# An antibody Fv against a molybdopterin synthase sulfur carrier subunit

The surface this binder covers is a stretch of β-strands and neighbouring loops, with aromatic side chains in the middle and charged ones around the rim. It belongs to a bacterial molybdopterin synthase sulfur carrier subunit.

Target sequence: MRVNVHFYGFVRDVVDTSRIAIETSQDISVRELLDLASKRFGEALRERLLSGSGELQANVRVFVGEDETASLETPISDGQNGSTEVKVFVLSATAGG

Starting Fv: VH: EVQLVESGGGLVQPGGSLRLSCAASGFTGRMNLIHWVRQAPGKGLEWVGWILIPYDFPDYADSVKGRFTISADTSKNTAYLQMNSLRAEDTAVYYCARRRGSSSYWGQGTLVTVSS VL: DIQMTQSPSSLSASVGDRVTITCRASQDIIDFPAWYQQKPGKAPKLLIYSAHNLQSGVPSRFSGSGSGTDFTLTISSLQPEDFATYYCQQHLNELWTFGQGTKVEIK

Co-folded model of the target and the binder:
Amino acid sequence: MRVNVHFYGFVRDVVDTSRIAIETSQDISVRELLDLASKRFGEALRERLLSGSGELQANVRVFVGEDETASLETPISDGQNGSTEVKVFVLSATAGG
Amino acid sequence: EVQLVESGGGLVQPGGSLRLSCAASGFTGRMNLIHWVRQAPGKGLEWVGWILIPYDFPDYADSVKGRFTISADTSKNTAYLQMNSLRAEDTAVYYCARRRGSSSYWGQGTLVTVSS
Amino acid sequence: DIQMTQSPSSLSASVGDRVTITCRASQDIIDFPAWYQQKPGKAPKLLIYSAHNLQSGVPSRFSGSGSGTDFTLTISSLQPEDFATYYCQQHLNELWTFGQGTKVEIK
Repeated sequence: MRVNVHFYGFVRDVVDTSRIAIETSQDISVRELLDLASKRFGEALRERLLSGSGELQANVRVFVGEDETASLETPISDGQNGSTEVKVFVLSATAGG
Repeated sequence: EVQLVESGGGLVQPGGSLRLSCAASGFTGRMNLIHWVRQAPGKGLEWVGWILIPYDFPDYADSVKGRFTISADTSKNTAYLQMNSLRAEDTAVYYCARRRGSSSYWGQGTLVTVSS
Repeated sequence: DIQMTQSPSSLSASVGDRVTITCRASQDIIDFPAWYQQKPGKAPKLLIYSAHNLQSGVPSRFSGSGSGTDFTLTISSLQPEDFATYYCQQHLNELWTFGQGTKVEIK
């Protein structure tokens, strides 16, 4: 399974490209996907996307295809032709509240 | 049925302002990403920007940054294009559009004429 | 900033002709471009949403191809209803860029 991850908004200072592909032989969750992306771009990305408790930051939205994920534990299934699009929006510079 | 309807076009003087609306109806998906695209008379299509309506989160083409503002009223599922400091080259038919997978939805367009 | 350059700007053709329109991206766009048809006074209509994938209801005489930065729309046997302007579009990260268009006219 190939998952294409796209980054939008207030995240460009912590990623060197706005799109990456992640190849996996098994189903993974949104959480596992974000962990893999963080391994590639470093802890700065993880801290931008996830709180210290491992929850999605309040200013971050994740879409699997056209659907916003309800939970980081949501499984990512194969899309058409064995690939899936995931879009990560960082809506503001800070998670503030 | 899925529809996009633009409104608010008209004649305006250079340096003036105008606000366009794009009312979206019949969509059931979560990601309602609406694009604005314009077409000057006899010319090609030019992307203006987009907005992620549920979160009022826009982005813009470089040609309009600082002059145009895209916003949303999420309760009405409506996007707005506020155009300021208008120039003759902004004369165009303005479309709102959405792609969802293999589907493509476009409004009928609304004409903006910037002329003395 | 990705530029999409179409060629030719216009062409004249007869019914039954094979028509080829090219589109060049200024850099690798990763995804294949979409292709649109537009008739006067109408909104653009999606023909091809990626590479080889026709939109539902689009005749099989339309096809898309290409790799890298060079892409092609082909009409294998031009029909009277195919006289229109055609646009390629890249949509990487929802930053849409259109080619300048190719007008297909009756010879």

Binder residues are labelled VH or VL and numbered sequentially along each chain; all others belong to the target. The central patch comprises Phe63, Phe89 and Leu91, near Gly9 and Phe10. Around it lie Arg61, Glu66, Glu68 and Lys87, with His6, Tyr8, Ser18 and Arg19 on the VL side.

All structures and binding effects here are computed, and only experiments could confirm them. Each design is built on the incumbent, the best so far, and compared with it.

## Design 1: VH Tyr55Val

VH Tyr55, in CDR-H2, hydrogen-bonds to Arg61 and Glu68 and lies against them, Phe63 and Leu91. According to the structural model, valine greatly decreases binding. No reliable pose emerges. Valine probably lacks both the reach and the polar tip that this site uses.

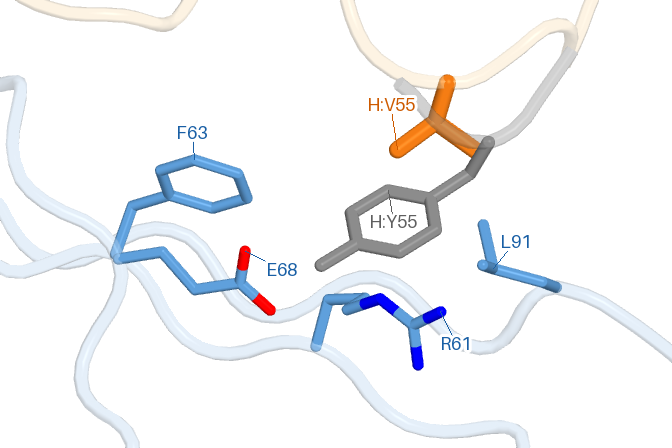
VH Tyr55Val beside target Arg61, Phe63, Glu68 and Leu91, with the old side chain gray, the new one orange and target residues blue. Only one of the repeated predictions is pictured each time, with dashes for its possible hydrogen bonds; some don't hold up in repeat predictions, and the text doesn't count them.

## Design 2: VH Leu52Ser + Tyr55Arg + Gly101Leu

VH Leu52 rests on Phe63 and Phe89, VH Tyr55 bridges Arg61 and Glu68, and VH Gly101 has no steady contact. Owing to these mutations, the predicted complex weakens sharply. The Fv cannot be placed with confidence. Lost hydrophobic packing is plausible, but the blame cannot be divided.

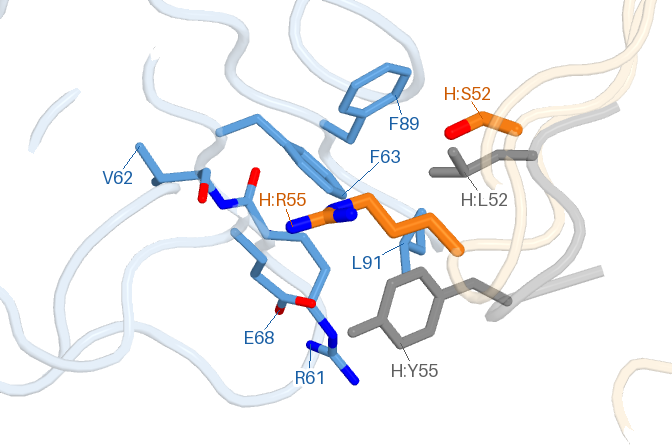
VH Tyr55Arg + Leu52Ser laid onto the incumbent's pose, near target Arg61, Phe63, Glu68 and Phe89.

## Design 3: VH Arg98Met + Gly101Thr + VL Asn93Tyr

VH Arg98 forms a salt bridge with Glu66, while VH Gly101 has no regular partner. VL Asn93 hydrogen-bonds to His6 and Ser18 and touches Tyr8. This variant is expected to lose affinity. Its pose is uncertain. Methionine cannot keep the salt bridge, and tyrosine may crowd a small polar site.

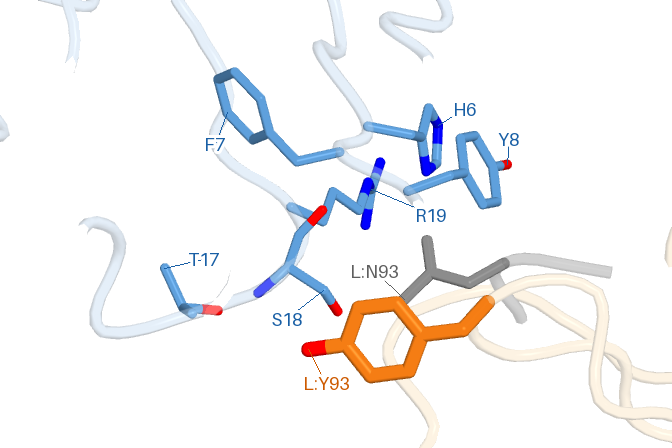
VL Asn93Tyr laid onto the incumbent's pose, near target His6, Tyr8 and Ser18.

## Design 4: VH Leu52Met

VH Leu52 sits against the rings of Phe63 and Phe89. On the prediction, I'd call methionine a heavy loser for binding. No dependable pose is found. Both residues are hydrophobic, so the site seems to care about leucine's compact, branched shape.

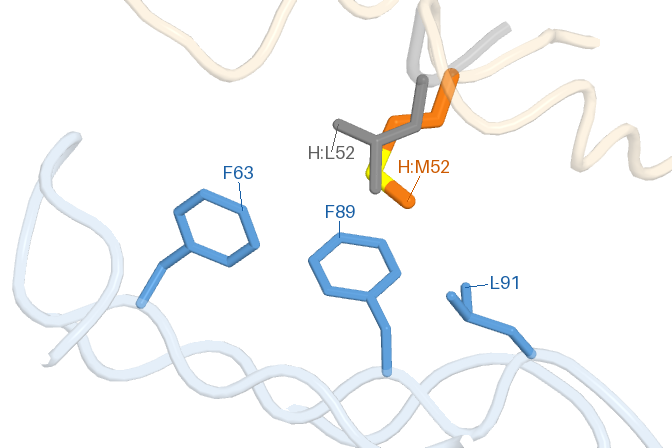
VH Leu52Met beside target Phe63, Phe89 and Leu91.

## Design 5: VH Leu52Gln + Tyr55Leu + Phe57Leu

VH Leu52 and VH Tyr55 cover the central patch and its rim, and VH Phe57 lies across Gly9, Phe10, Phe89 and Leu91. With these mutations, the modelled binder holds the target far less firmly. Its placement is unresolved. Removing both rings while making VH position 52 polar probably spoils the fit of CDR-H2.

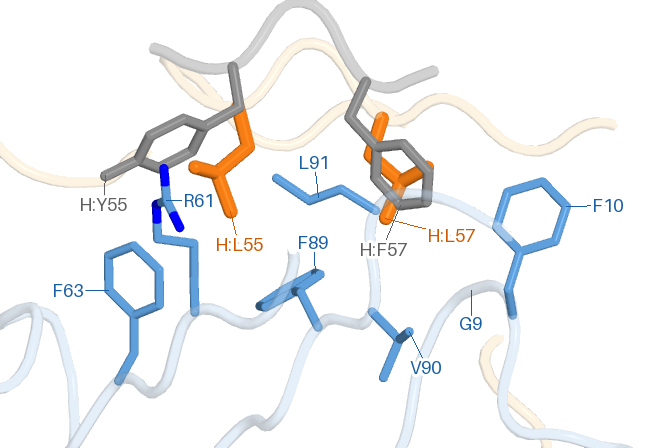
VH Tyr55Leu + Phe57Leu among target Gly9, Phe10, Arg61, Phe63, Phe89 and Leu91.

## Design 6: VH Tyr55Phe

This mutation removes only the hydroxyl of VH Tyr55, the residue hydrogen-bonded to Arg61 and Glu68. The predicted effect is much weaker binding. There is no trustworthy pose. Since the ring remains, the hydroxyl's hydrogen bonds appear to matter greatly.

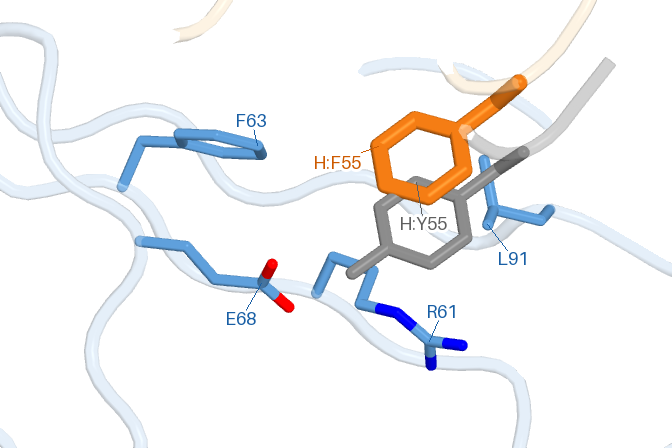
VH Tyr55Phe beside target Arg61, Phe63, Glu68 and Leu91.

## Design 7: VH Met31Leu

VH Met31, in CDR-H1, touches Phe63, Glu66 and Lys87 and shares a backbone hydrogen bond with Glu66. According to the model, leucine increases binding, and this design becomes the incumbent.

VH Leu31 keeps those neighbours and adds Phe89, although the backbone bond disappears. Next door, VH Arg30 gains a salt bridge with Glu68. A branched side chain probably fits the aromatic patch more snugly.

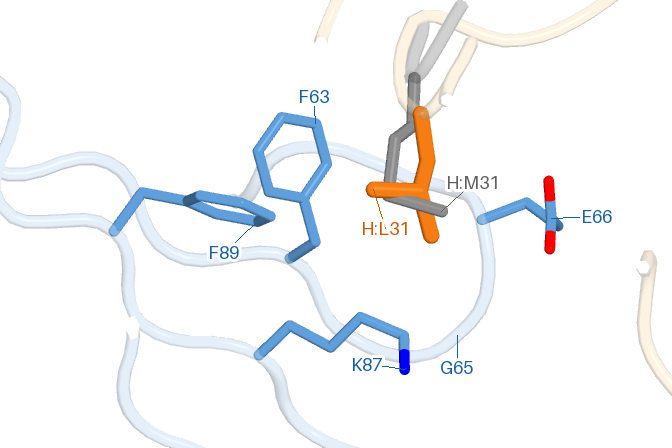
VH Met31Leu beside target Phe63, Glu66, Lys87 and Phe89.

## Design 8: VH Arg100Leu

VH Arg100, in CDR-H3, lies against Glu66. Owing to this mutation, the computed complex weakens greatly.

Leucine still touches Glu66, but the salt bridges from VH Arg98 to Glu66 and VH Arg30 to Glu68 vanish, as does the contact of VH Leu52 with Phe63. Positive charge beside this acidic rim may steady the wider interface.

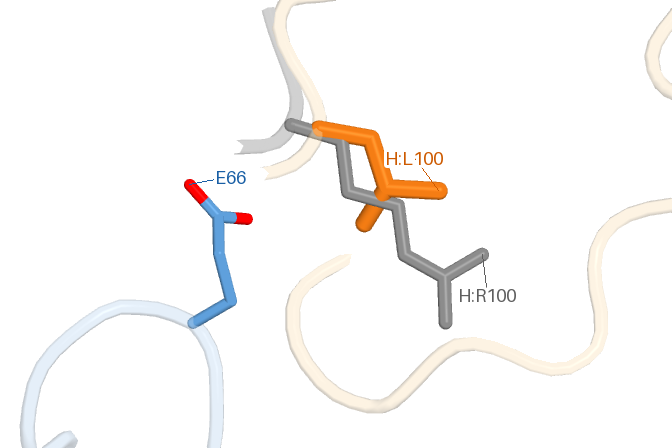
VH Arg100Leu beside target Glu66, with the incumbent laid onto the new pose.

## Design 9: VH Leu31Phe + Phe57Val + VL Asn93Arg

VH Leu31 and VH Phe57 both contact Phe89, and VL Asn93 hydrogen-bonds to His6 and Ser18. The variant is predicted to lose much of its affinity. No convincing pose appears. Crowding at VH position 31, a gap at VH position 57 or a positive charge near Arg19 could each contribute.

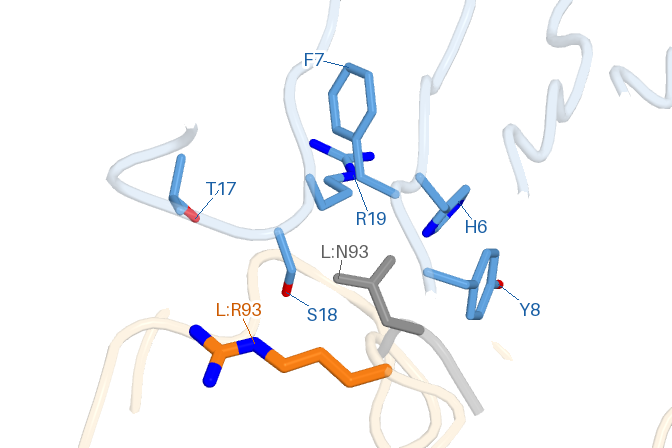
VL Asn93Arg laid onto the incumbent's pose, near target His6, Ser18 and Arg19.

## Design 10: VH Leu31Ser + VL Tyr49Ser + Asn93Ile

VH Leu31 covers Phe63 and Phe89, framework residue VL Tyr49 has no steady contact, and VL Asn93 bonds to His6 and Ser18. Going by the computation, I'd call this combination a big loser for binding.

The Fv adopts a different pose. VH Ser31 hydrogen-bonds to Glu68, VL Ile93 touches Arg19 and bonds through backbone to Glu85, and VL Ser49 stays unengaged. These new contacts apparently do not repay the loss of the original fit.

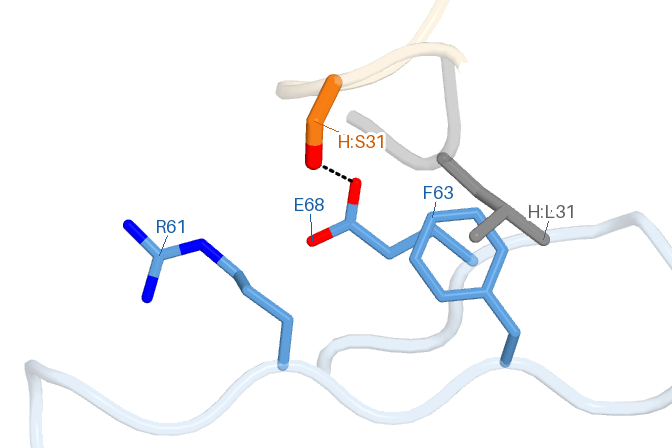
VH Leu31Ser near target Arg61, Phe63 and Glu68, with the incumbent laid onto the new pose.

## Design 11: VH Tyr55Arg

In the incumbent, VH Tyr55 bonds to Arg61 and Glu68 and leans on Arg61 and Leu91. With arginine there, the binder is predicted to grip far less firmly. The pose is undetermined. Arginine could pair with Glu68, but it lacks the ring and may repel Arg61.

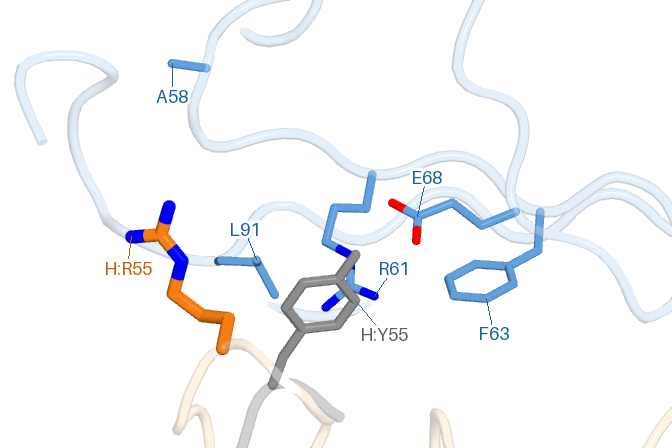
VH Tyr55Arg beside target Arg61, Phe63, Glu68 and Leu91.

## Design 12: VH Leu52Ser + Tyr55Phe + VL Glu94Leu

VH Leu52 contacts Phe63 and Phe89, and VH Tyr55 links Arg61 and Glu68. VL Glu94 rests on Tyr8 and forms a salt bridge with Lys87. The expected effect is far weaker binding. The model settles on no clear pose. VH Tyr55Phe was already very costly alone, so this says little about the salt bridge.

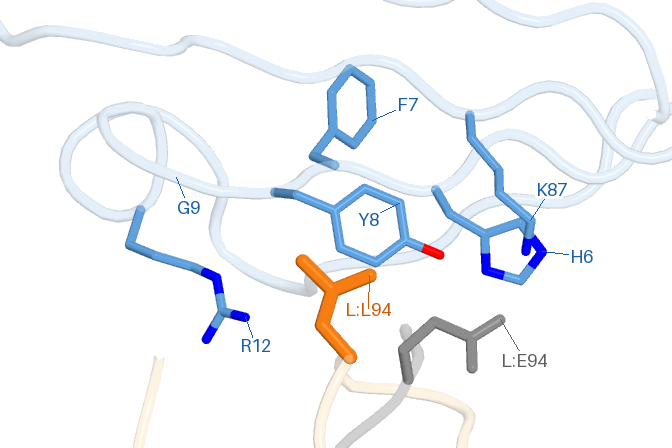
VL Glu94Leu laid onto the incumbent's pose, near target Tyr8 and Lys87.

## Design 13: VH Tyr55Trp

Tryptophan replaces the phenol that VH Tyr55 presents to Arg61, Glu68 and Leu91. According to the structural model, binding decreases steeply. No secure pose results. The indole is larger and its NH can only donate, so it probably cannot reproduce tyrosine's bridge.

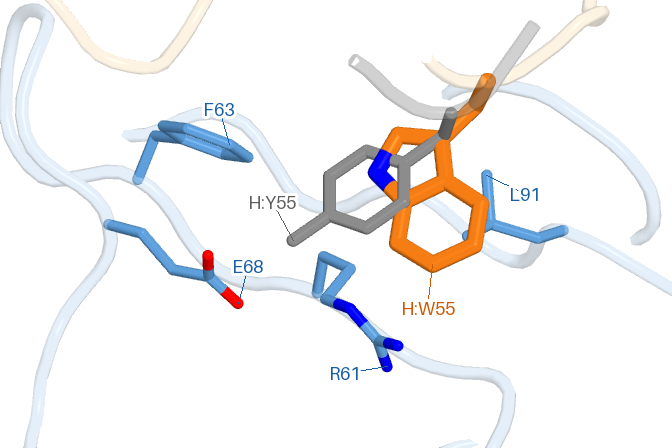
VH Tyr55Trp beside target Arg61, Phe63, Glu68 and Leu91.

## Design 14: VH Phe57Tyr

This mutation adds a hydroxyl to VH Phe57, which nestles among Gly9, Phe10, Phe89 and Leu91. Owing to it, the modelled complex weakens severely. The Fv has no well-defined placement. This nonpolar pocket may offer a hydroxyl neither room nor a partner.

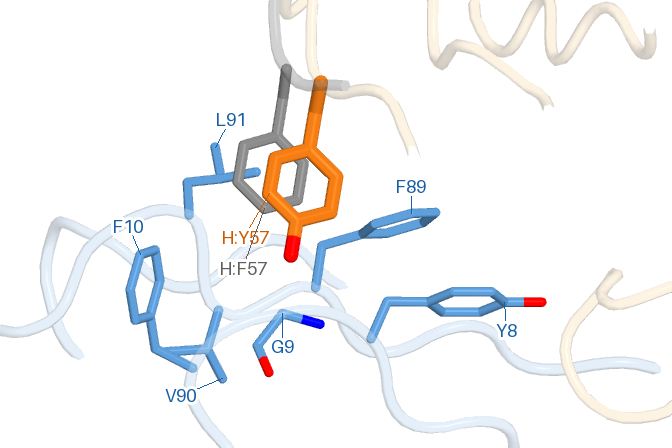
VH Phe57Tyr among target Gly9, Phe10, Phe89 and Leu91.

## Design 15: VL Tyr49Glu

VL Tyr49 lies in the framework, without lasting target contact. The variant is expected to keep roughly the incumbent's affinity, and the incumbent stays.

Glutamate is equally unengaged, which probably explains the tolerance. Elsewhere, VH Leu33 gains contact with Tyr8, VL Ile30 leaves Arg19, and VL Asn93 loses hydrogen bonds to His6 and Ser18.

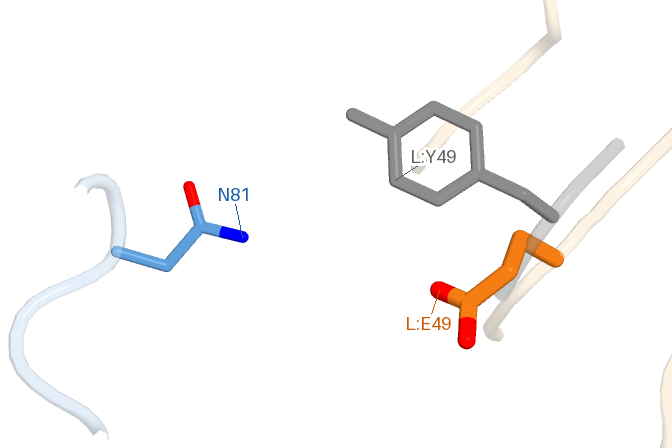
VL Tyr49Glu with target Asn81.

## Design 16: VH Gly101Arg + VL Leu92Ile + Asn93Asp

VH Gly101 has no steady partner, VL Leu92 touches Arg19, and VL Asn93 bonds to His6 and Ser18. I'd call this combination a predicted winner for binding, and it becomes the incumbent.

VH Arg101 only grazes Asn81, VL Ile92 stays on Arg19, and VL Asp93 keeps hydrogen bonds to His6 and Ser18. VL Asp31 loses its salt bridge with Arg19. Aspartate may suit this basic neighbourhood, but the contacts do not explain the gain, and no single mutation can be credited.

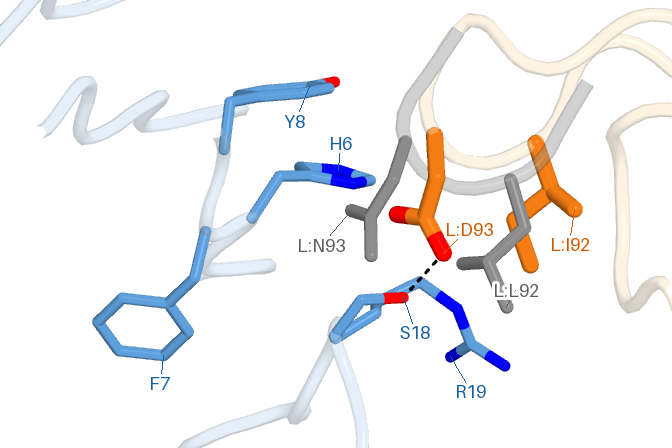
VL Asn93Asp + Leu92Ile near target His6, Tyr8, Ser18 and Arg19.

## The resulting Fv

Design 16 is the best overall, carrying VH Met31Leu + Gly101Arg + VL Leu92Ile + Asn93Asp. Its predicted binding is far better than that of the starting Fv, with moderate confidence in the modelled interface.

Final Fv: VH: EVQLVESGGGLVQPGGSLRLSCAASGFTGRLNLIHWVRQAPGKGLEWVGWILIPYDFPDYADSVKGRFTISADTSKNTAYLQMNSLRAEDTAVYYCARRRRSSSYWGQGTLVTVSS VL: DIQMTQSPSSLSASVGDRVTITCRASQDIIDFPAWYQQKPGKAPKLLIYSAHNLQSGVPSRFSGSGSGTDFTLTISSLQPEDFATYYCQQHIDELWTFGQGTKVEIK

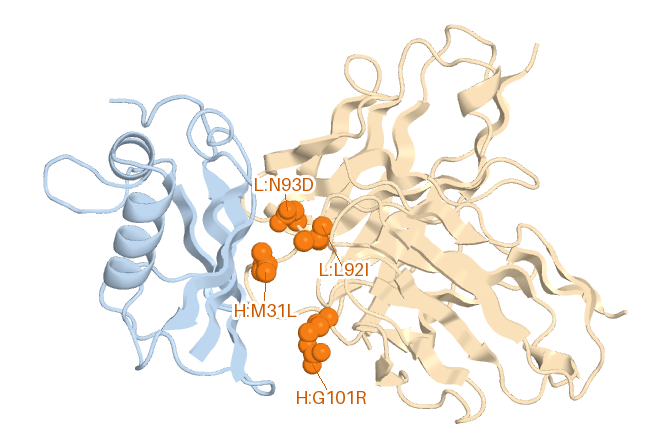
The whole final complex, with the target pale blue, the binder pale orange and side chains that differ from the start as orange spheres.

## What this target wants

The predictions favor closely fitted hydrophobic side chains over Phe63, Phe89 and Leu91: leucine at VH positions 31 and 52 and phenylalanine at VH position 57, alongside the untested VH Trp50. At VH position 55 they favor tyrosine, whose ring and hydroxyl together suit Arg61 and Glu68.

On the acidic rim, the favored design sets VH Arg30 against Glu68, and VH Arg98 and VH Arg100 against Glu66; only VH Arg100 is tested alone. On the VL side, a small polar residue at position 93 meets His6 and Ser18, and VL Glu94 pairs with Lys87, though neither role is isolated.

The predictions argue against replacing VH Tyr55, putting a hydrophobic residue in place of VH Arg100, or making even conservative swaps at VH Leu52 and VH Phe57.